The target was a phosphopantetheine-binding protein from Actinomycetes.

Target sequence: MNAPPSTSEDRQLTVDALRRAVPGLVPEDLDDLADADPLRERLELDSLDFLAFAETLAATARVRIDETDYPDLATLGSCVAFLHRRRASTP

Starting minibinder: MSRKERREEAYKGIPLARVERLIEILEEVSKEINELIEILEKANISEEEREKLIKAAKGAEFMNQALIDDLKRIAEFIKREAEENN

The two are predicted to dock like this:
């Protein structure tokens, strides 16, 4: 029996993907994020930044992310919940 | 050069009137998508079909809003630059 992925791991994957996809983000930008803060507005991500984030997250978390999933990536909290669902069901 | 400064350098030369027109068009698209979602919530279709269609519509709206936000940043930069150059 494998332990399910933890929410702290999902959070770290999300934060790491943001850092990798959006050069110039500093730790302070990410440290003050509340789970409900909208990522695009709070971090001033344009559409290309967001797409790079989604692509990076998919690759590093080894999950499929389609356009229909993007609303689930709106906040840090929703990203964690999304990863929890997708990583728990992925072989 | 900062990420914001690099992005703003790319905005130079973009005609404000075209940007504002596109924002208006995309805001109308947003209204239509949200009306479709309301229709789908009440439609006589299976729950599986409803979930798929609403999820697709919400995905489209998410990216539509992202583009509106991009265009608003462009418009705000152009307006600020015009004020600073007067």
């Amino acid at each position: 029996m494998n332990a399910p992925p933890s929410t702290s791991e999902d959070r770290q994957l999300t934060v790491d993907a943001l850092r990798r996809a959006v050069p110039g983000l500093v730790p302070e930008d990410l440290d003050d994020l509340a789970d409900a803060d909208p990522l695009r507005e709070r971090l001033e991500l344009d559409s290309l930044d967001f797409l790079a984030f989604a692509e990076t997250l998919a690759a590093t978390a080894r999950v499929r992310i389609d356009e229909t999933d993007y609303p689930d990536l709106a906040t840090l909290g929703s990203c964690v919940a999304f990863l929890h669902r997708r990583r728990a069901s992925t072989p | 050069m900062s990420r914001k400064e690099r992005r703003e350098e790319a905005y130079k030369g973009i005609p404000l009137a075209r940007v504002e027109r596109l924002i208006e068009i995309l805001e109308e698209v947003s209204k239509e998508i949200n009306e479709l979602i309301e229709i789908l919530e009440k439609a006589n279709i299976s729950e599986e079909e409803r979930e798929k269609l609403i999820k697709a519509a919400k995905g489209a709206e998410f990216m539509n809003q992202a583009l509106i936000d991009d265009l608003k940043r462009i418009a705000e930069f152009i307006k600020r630059e015009a004020e600073e150059n007067n």

All structures and effects on binding described here were computed, and none has been checked by experiment.

The first variant combined R3Q, R7L and Q65S and was expected to be a much weaker binder than the starting design. It could not be placed reliably on the target. In the binder's first helix, R3 and R7 had formed salt bridges to target D49, with R7 also reaching D46, whereas Q65 only grazed target R40. Removing positive charge from this acidic patch was the likeliest cause.

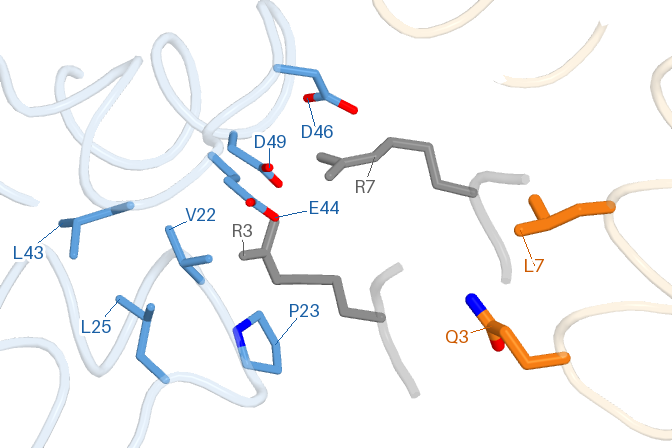
R3Q and R7L overlaid on the earlier pose near target E44, D46 and D49, with old side chains gray, new ones orange and target residues blue. Each close-up shows one of several predicted models, with close polar atoms joined by dashes; the text goes by what most predictions agree on, which may be fewer bonds.

With R3F, A56Y and F62D, predicted binding was sharply reduced, and no dependable complex emerged. Binder A56 had little contact to lose, but phenylalanine could not replace R3's salt bridge. In the third helix, F62 had rested against target R40, F50, Y70, P71 and A74, a mostly nonpolar surface ill suited to aspartate.

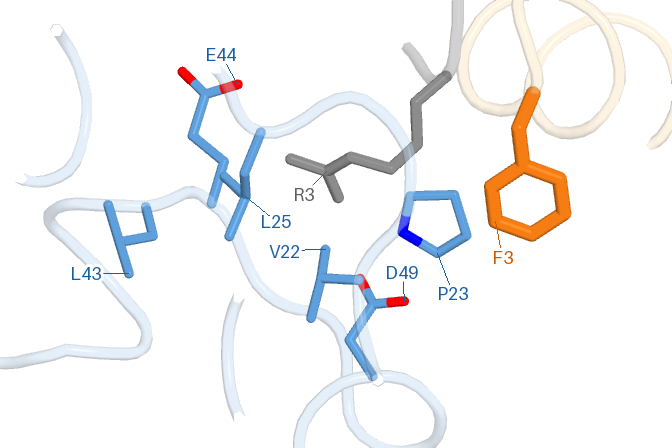
R3F overlaid on the earlier pose near target V22, E44 and D49.

The pair A56T and D70K was predicted to be highly damaging and left the binding mode uncertain. Binder D70 had hydrogen-bonded to target S47, including its backbone. Lysine cannot accept hydrogen bonds as a carboxylate does, which may have mattered more than the replacement at the peripheral position 56.

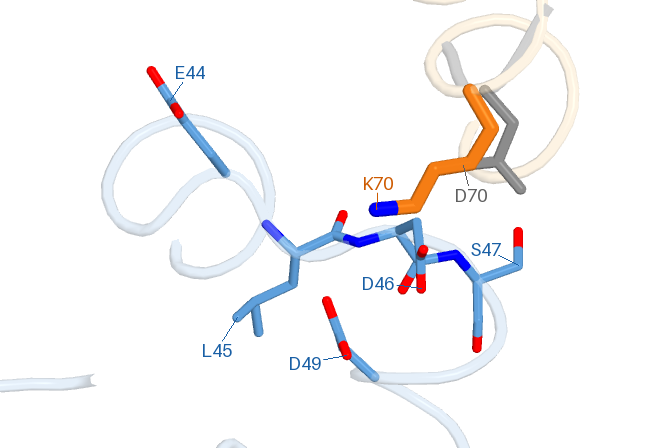
D70K overlaid on the earlier pose near target D46, S47 and D49.

A66Y, in the third helix, gave a better predicted binder and became the running best. Alanine had touched only target R40, while tyrosine also reached L45, D46, S47 and F50. The ring apparently filled space that the methyl group had left empty, on a mixed surface suited to an aromatic side chain with a polar tip.

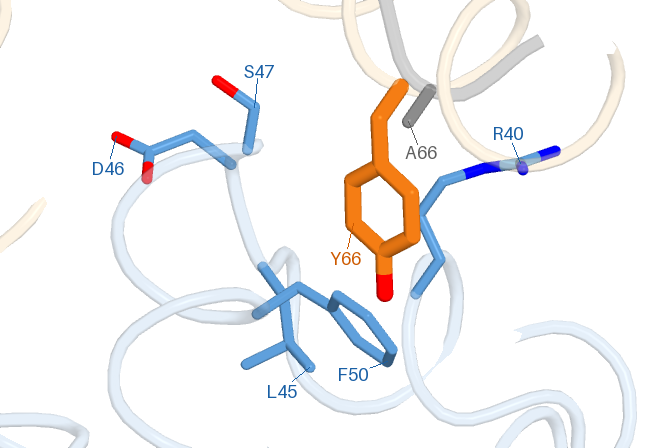
A66Y with target R40, L45, D46, S47 and F50.

F62I was computed to be strongly unfavorable relative to the new running best. Isoleucine kept target Y70 and P71 and picked up T68, but lost F50 and A74. Binder K55 also switched its salt bridge from target D69 to D66. Hydrophobicity alone seemed insufficient here, perhaps because a short, branched side chain could not span the same surface as the ring.

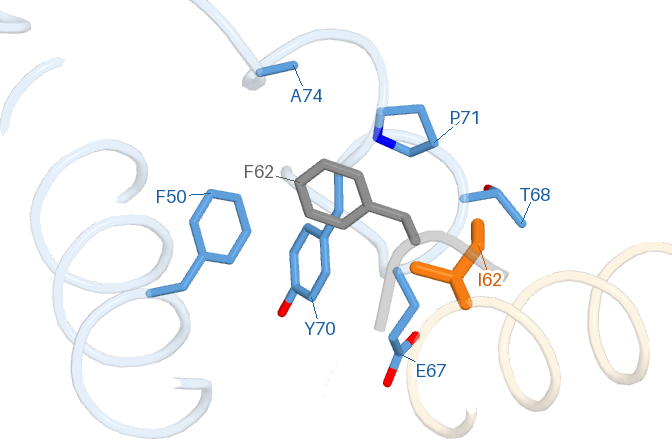
F62I with target F50, T68, Y70, P71 and A74.

A variant carrying R3L, Q65W and D70T was a far poorer predicted binder, with no trustworthy pose. Binder R3 had lain along target V22, P23 and G24 and hydrogen-bonded to the E44 backbone, which a leucine side chain cannot do. Threonine also removed the carboxylate facing target S47, and tryptophan added bulk near R40, so several explanations were possible.

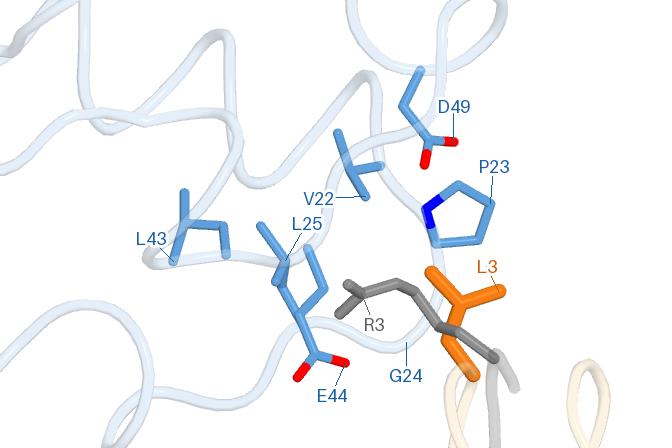
R3L near target V22, P23, G24 and E44.

Predicted binding fell steeply with R3P, R7K and Y66R, and the model found no convincing placement. Lysine kept the charge at binder position 7, but proline removed the arginine at position 3. Arginine at 66 traded the ring for a positive charge near target R40, where repulsion was plausible.

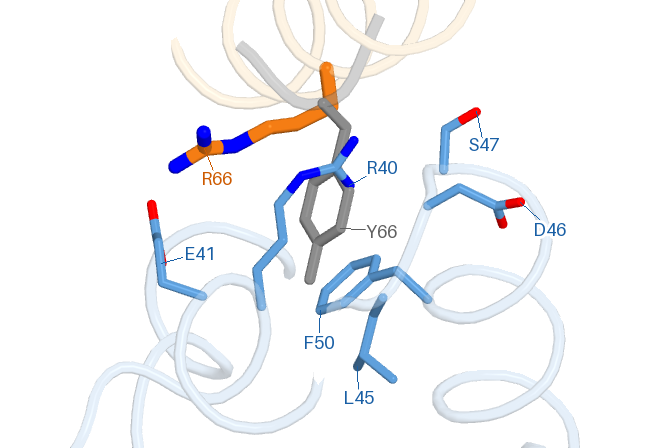
Y66R near target R40, L45, S47 and F50.

M63R was expected to be a weaker binder. In the third helix, methionine had nestled against target F50, L51 and Y70. Arginine kept Y70 and formed a salt bridge with E67, but left F50 and L51. The new ion pair apparently did not repay the lost hydrophobic contact.

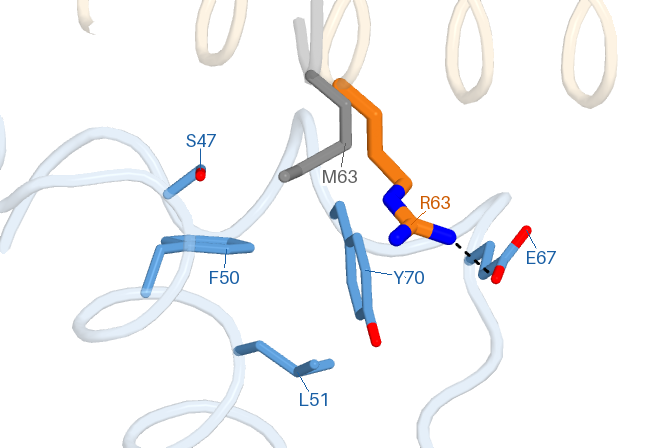
M63R with target F50, L51, E67 and Y70.

Together, R6N and Y66W were computed to be unfavorable. Binder position 6 had no stable contact before or after, and tryptophan touched the same target residues as tyrosine. The contacts therefore offered no explanation, and either replacement could have been responsible.

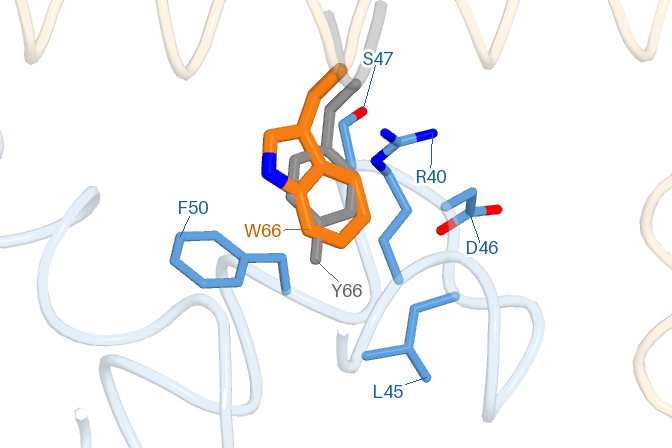
Y66W with target R40, L45, D46, S47 and F50.

Combining K55R and M63F was predicted to be advantageous, and both joined Y66 in the running best. Binder R55 retained the salt bridge to target D69 and added a hydrogen bond to the T68 backbone, although it still sat near the like-charged R86. Binder F63 kept target F50, L51 and Y70 and added S47, consistent with a ring fitting well among nonpolar neighbors. The gain could not be assigned to either replacement alone.

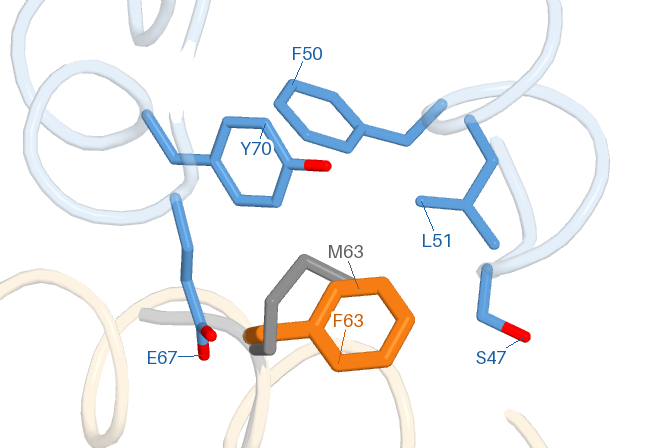
M63F with target S47, F50, L51 and Y70.

G59Y, Y66K and R73L made a much poorer predicted binder whose position on the target was unresolved. Binder G59 had been just within reach of target E67 and P71, so tyrosine may have crowded them. Lysine removed the ring at 66, and leucine removed the R73 side chain, whose residue had hydrogen-bonded to the backbone of target L45.

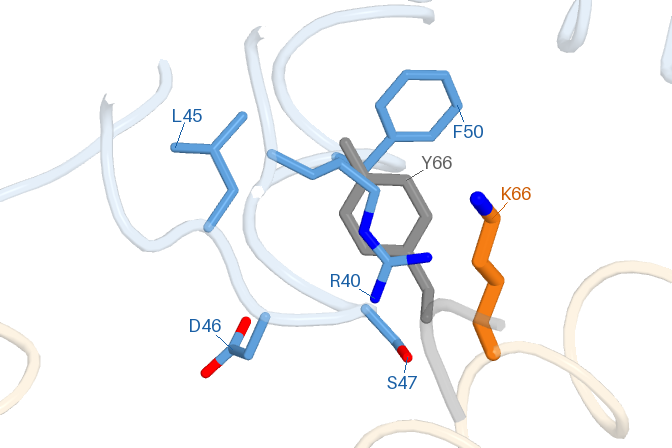
Y66K near target R40, L45, S47 and F50.

Restoring two starting residues through R55K and Y66A greatly reduced predicted binding, and no reliable pose remained. The reversions took away the arginine at target T68 and the ring that reached from R40 to F50. Retaining binder F63 did not compensate.

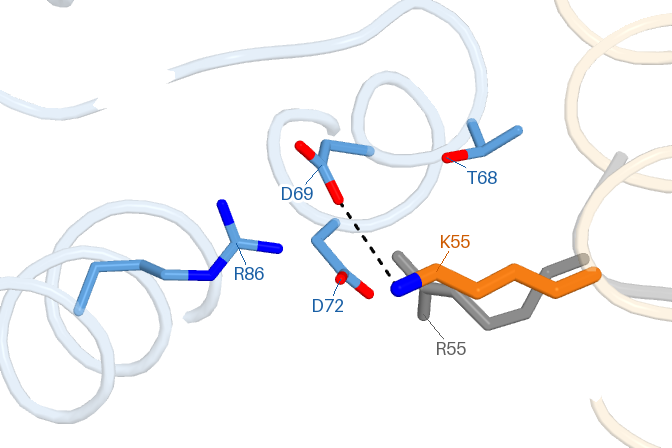
R55K near target T68, D69 and R86.

V29I with K58N left predicted binding essentially unchanged, and neither was kept. Position 29, in the binder's second helix, made no lasting target contact, and position 58 only brushed target P71 with either side chain.

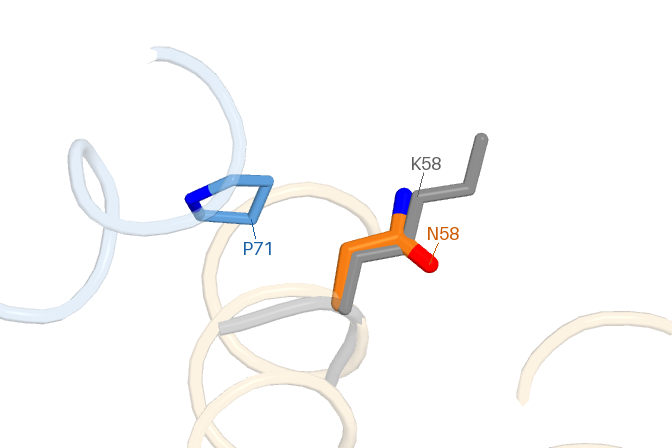
K58N beside target P71.

The variant with R7A, F62E and F63S was expected to be a far weaker binder and yielded no credible complex. Alanine removed binder R7's salt bridges to target D46 and D49. Glutamate and serine replaced the rings covering target F50 and Y70, probably leaving that hydrophobic surface without a suitable partner.

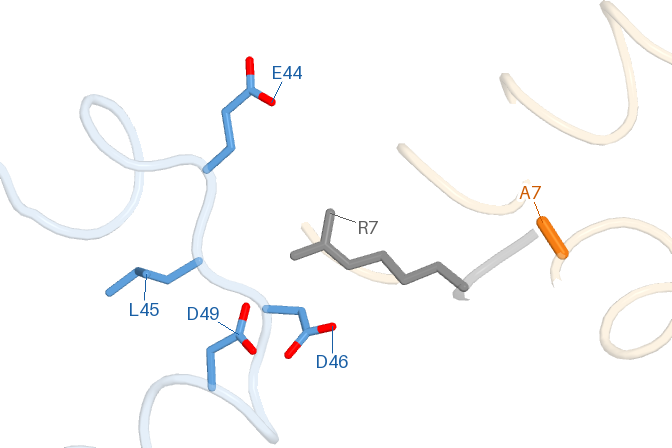
R7A overlaid on the earlier pose near target E44, D46 and D49.

R55Y, A56E and F62Y together were predicted to be very damaging. Binder Y55 hardly reached target T68 and lost both the backbone hydrogen bond and the salt bridge to D69. Binder E56 settled against T68, bringing negative charge toward an acidic stretch, while Y62 kept the phenylalanine's partners. The contacts pointed most clearly to position 55, though a cost from the glutamate or the added hydroxyl could not be excluded.

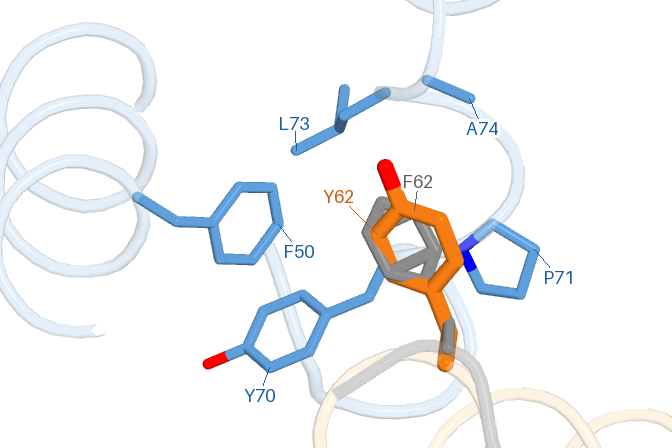
F62Y with target F50, Y70, P71 and A74.

K58N alone was predicted to be tolerated, with no real gain, and the running best stood. Asparagine skimmed target P71 just as lysine had, suggesting that the charge at this edge of the interface contributed little.

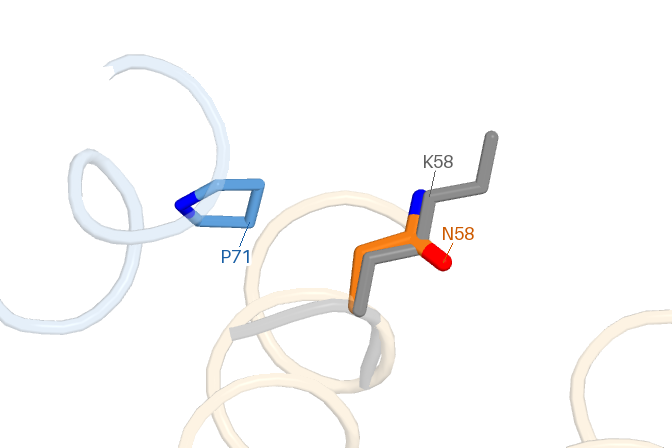
K58N next to target P71.

Predicted binding was improved by V29I, N44G and L71A, and all three entered the running best. None of these binder positions, in the second helix, a loop and the third helix respectively, had a persistent target contact before or after. Binder R73 even lost its hydrogen bond to target L45, so the contacts did not account for the gain. V29I had shown no benefit earlier, which hinted at an indirect effect of the other replacements on the binder's own structure.

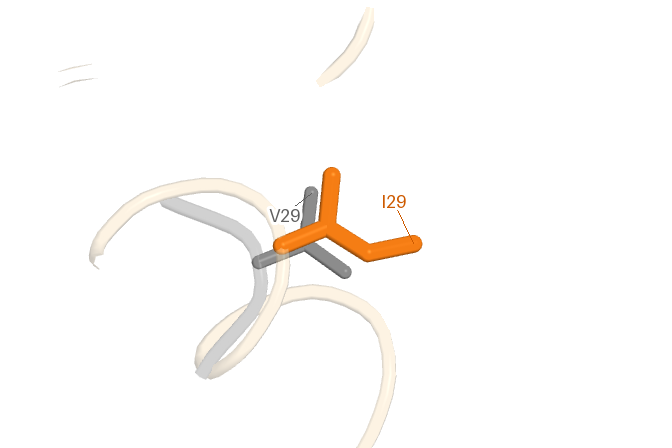
V29I, with no target residue close enough to be drawn.

K58E with F62M was computed to be unfavorable. Binder position 58 still only grazed target P71. Methionine at 62 kept target F50, Y70 and A74 but lost P71, and binder R55 gained contact with P71 while losing its salt bridge to target D69. A flexible chain may have covered this surface less well than the ring, although the charge reversal at 58 could also have disturbed R55.

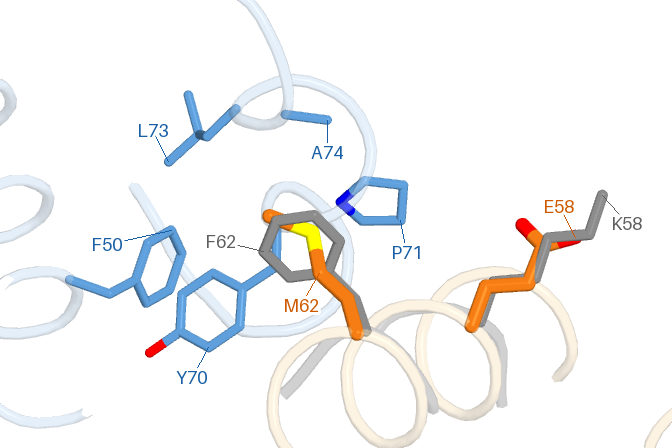
F62M and K58E with target F50, Y70, P71 and A74.

F62Y, D70H and R73K produced a much poorer predicted binder that could not be positioned with confidence. Binder R73 had by then been only marginally in contact with the target. Histidine removed the carboxylate hydrogen-bonded to target S47, and tyrosine again put a hydroxyl into the largely nonpolar site around target F50 and A74. Either might have explained the loss.

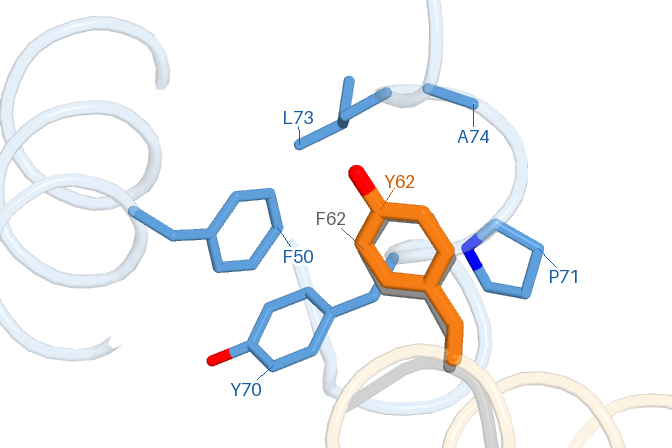
F62Y overlaid on the earlier pose near target F50, Y70, P71 and A74.

The best design overall carried V29I, N44G, K55R, M63F, Y66 in place of alanine, and L71A. It was expected to be a much stronger binder than the starting design, and its interface was modeled with confidence.

Final sequence: MSRKERREEAYKGIPLARVERLIEILEEISKEINELIEILEKAGISEEEREKLIRAAKGAEFFNQYLIDDAKRIAEFIKREAEENN

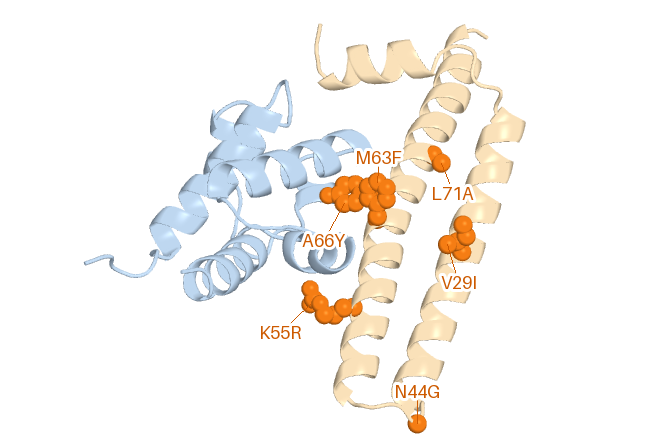
The final complex, with the target pale blue, the binder pale orange and side chains that differ from the start shown as orange spheres.

For this target, the predictions favored a group of aromatic side chains on the binder's third helix, all touching target F50. Binder F62 also covered target Y70, P71 and A74, F63 reached L51 and Y70, and Y66 extended to R40 and the stretch from L45 to S47. Tyrosine at 66 was the only gain traced to a single replacement.

Around this core, the predictions favored complementary charges and hydrogen bonds: binder R3 and R7 at the acidic loop and helix containing target E44, D46 and D49, binder R55 at target T68 and D69, and binder D70 at target S47. Binder D69, which paired with target R40, was never varied. Every variant that replaced R3, R7, R55 or D70 of the binder had much lower predicted binding, though always with other replacements present.

The predictions argued against isoleucine at binder position 62 and against exchanging hydrophobic contact at 63 for a salt bridge. Less directly, they disfavored any other departure from phenylalanine at 62 and small or positively charged side chains at 66. Position 58 accepted asparagine, and positions away from the interface offered room for a gain that the contacts did not explain.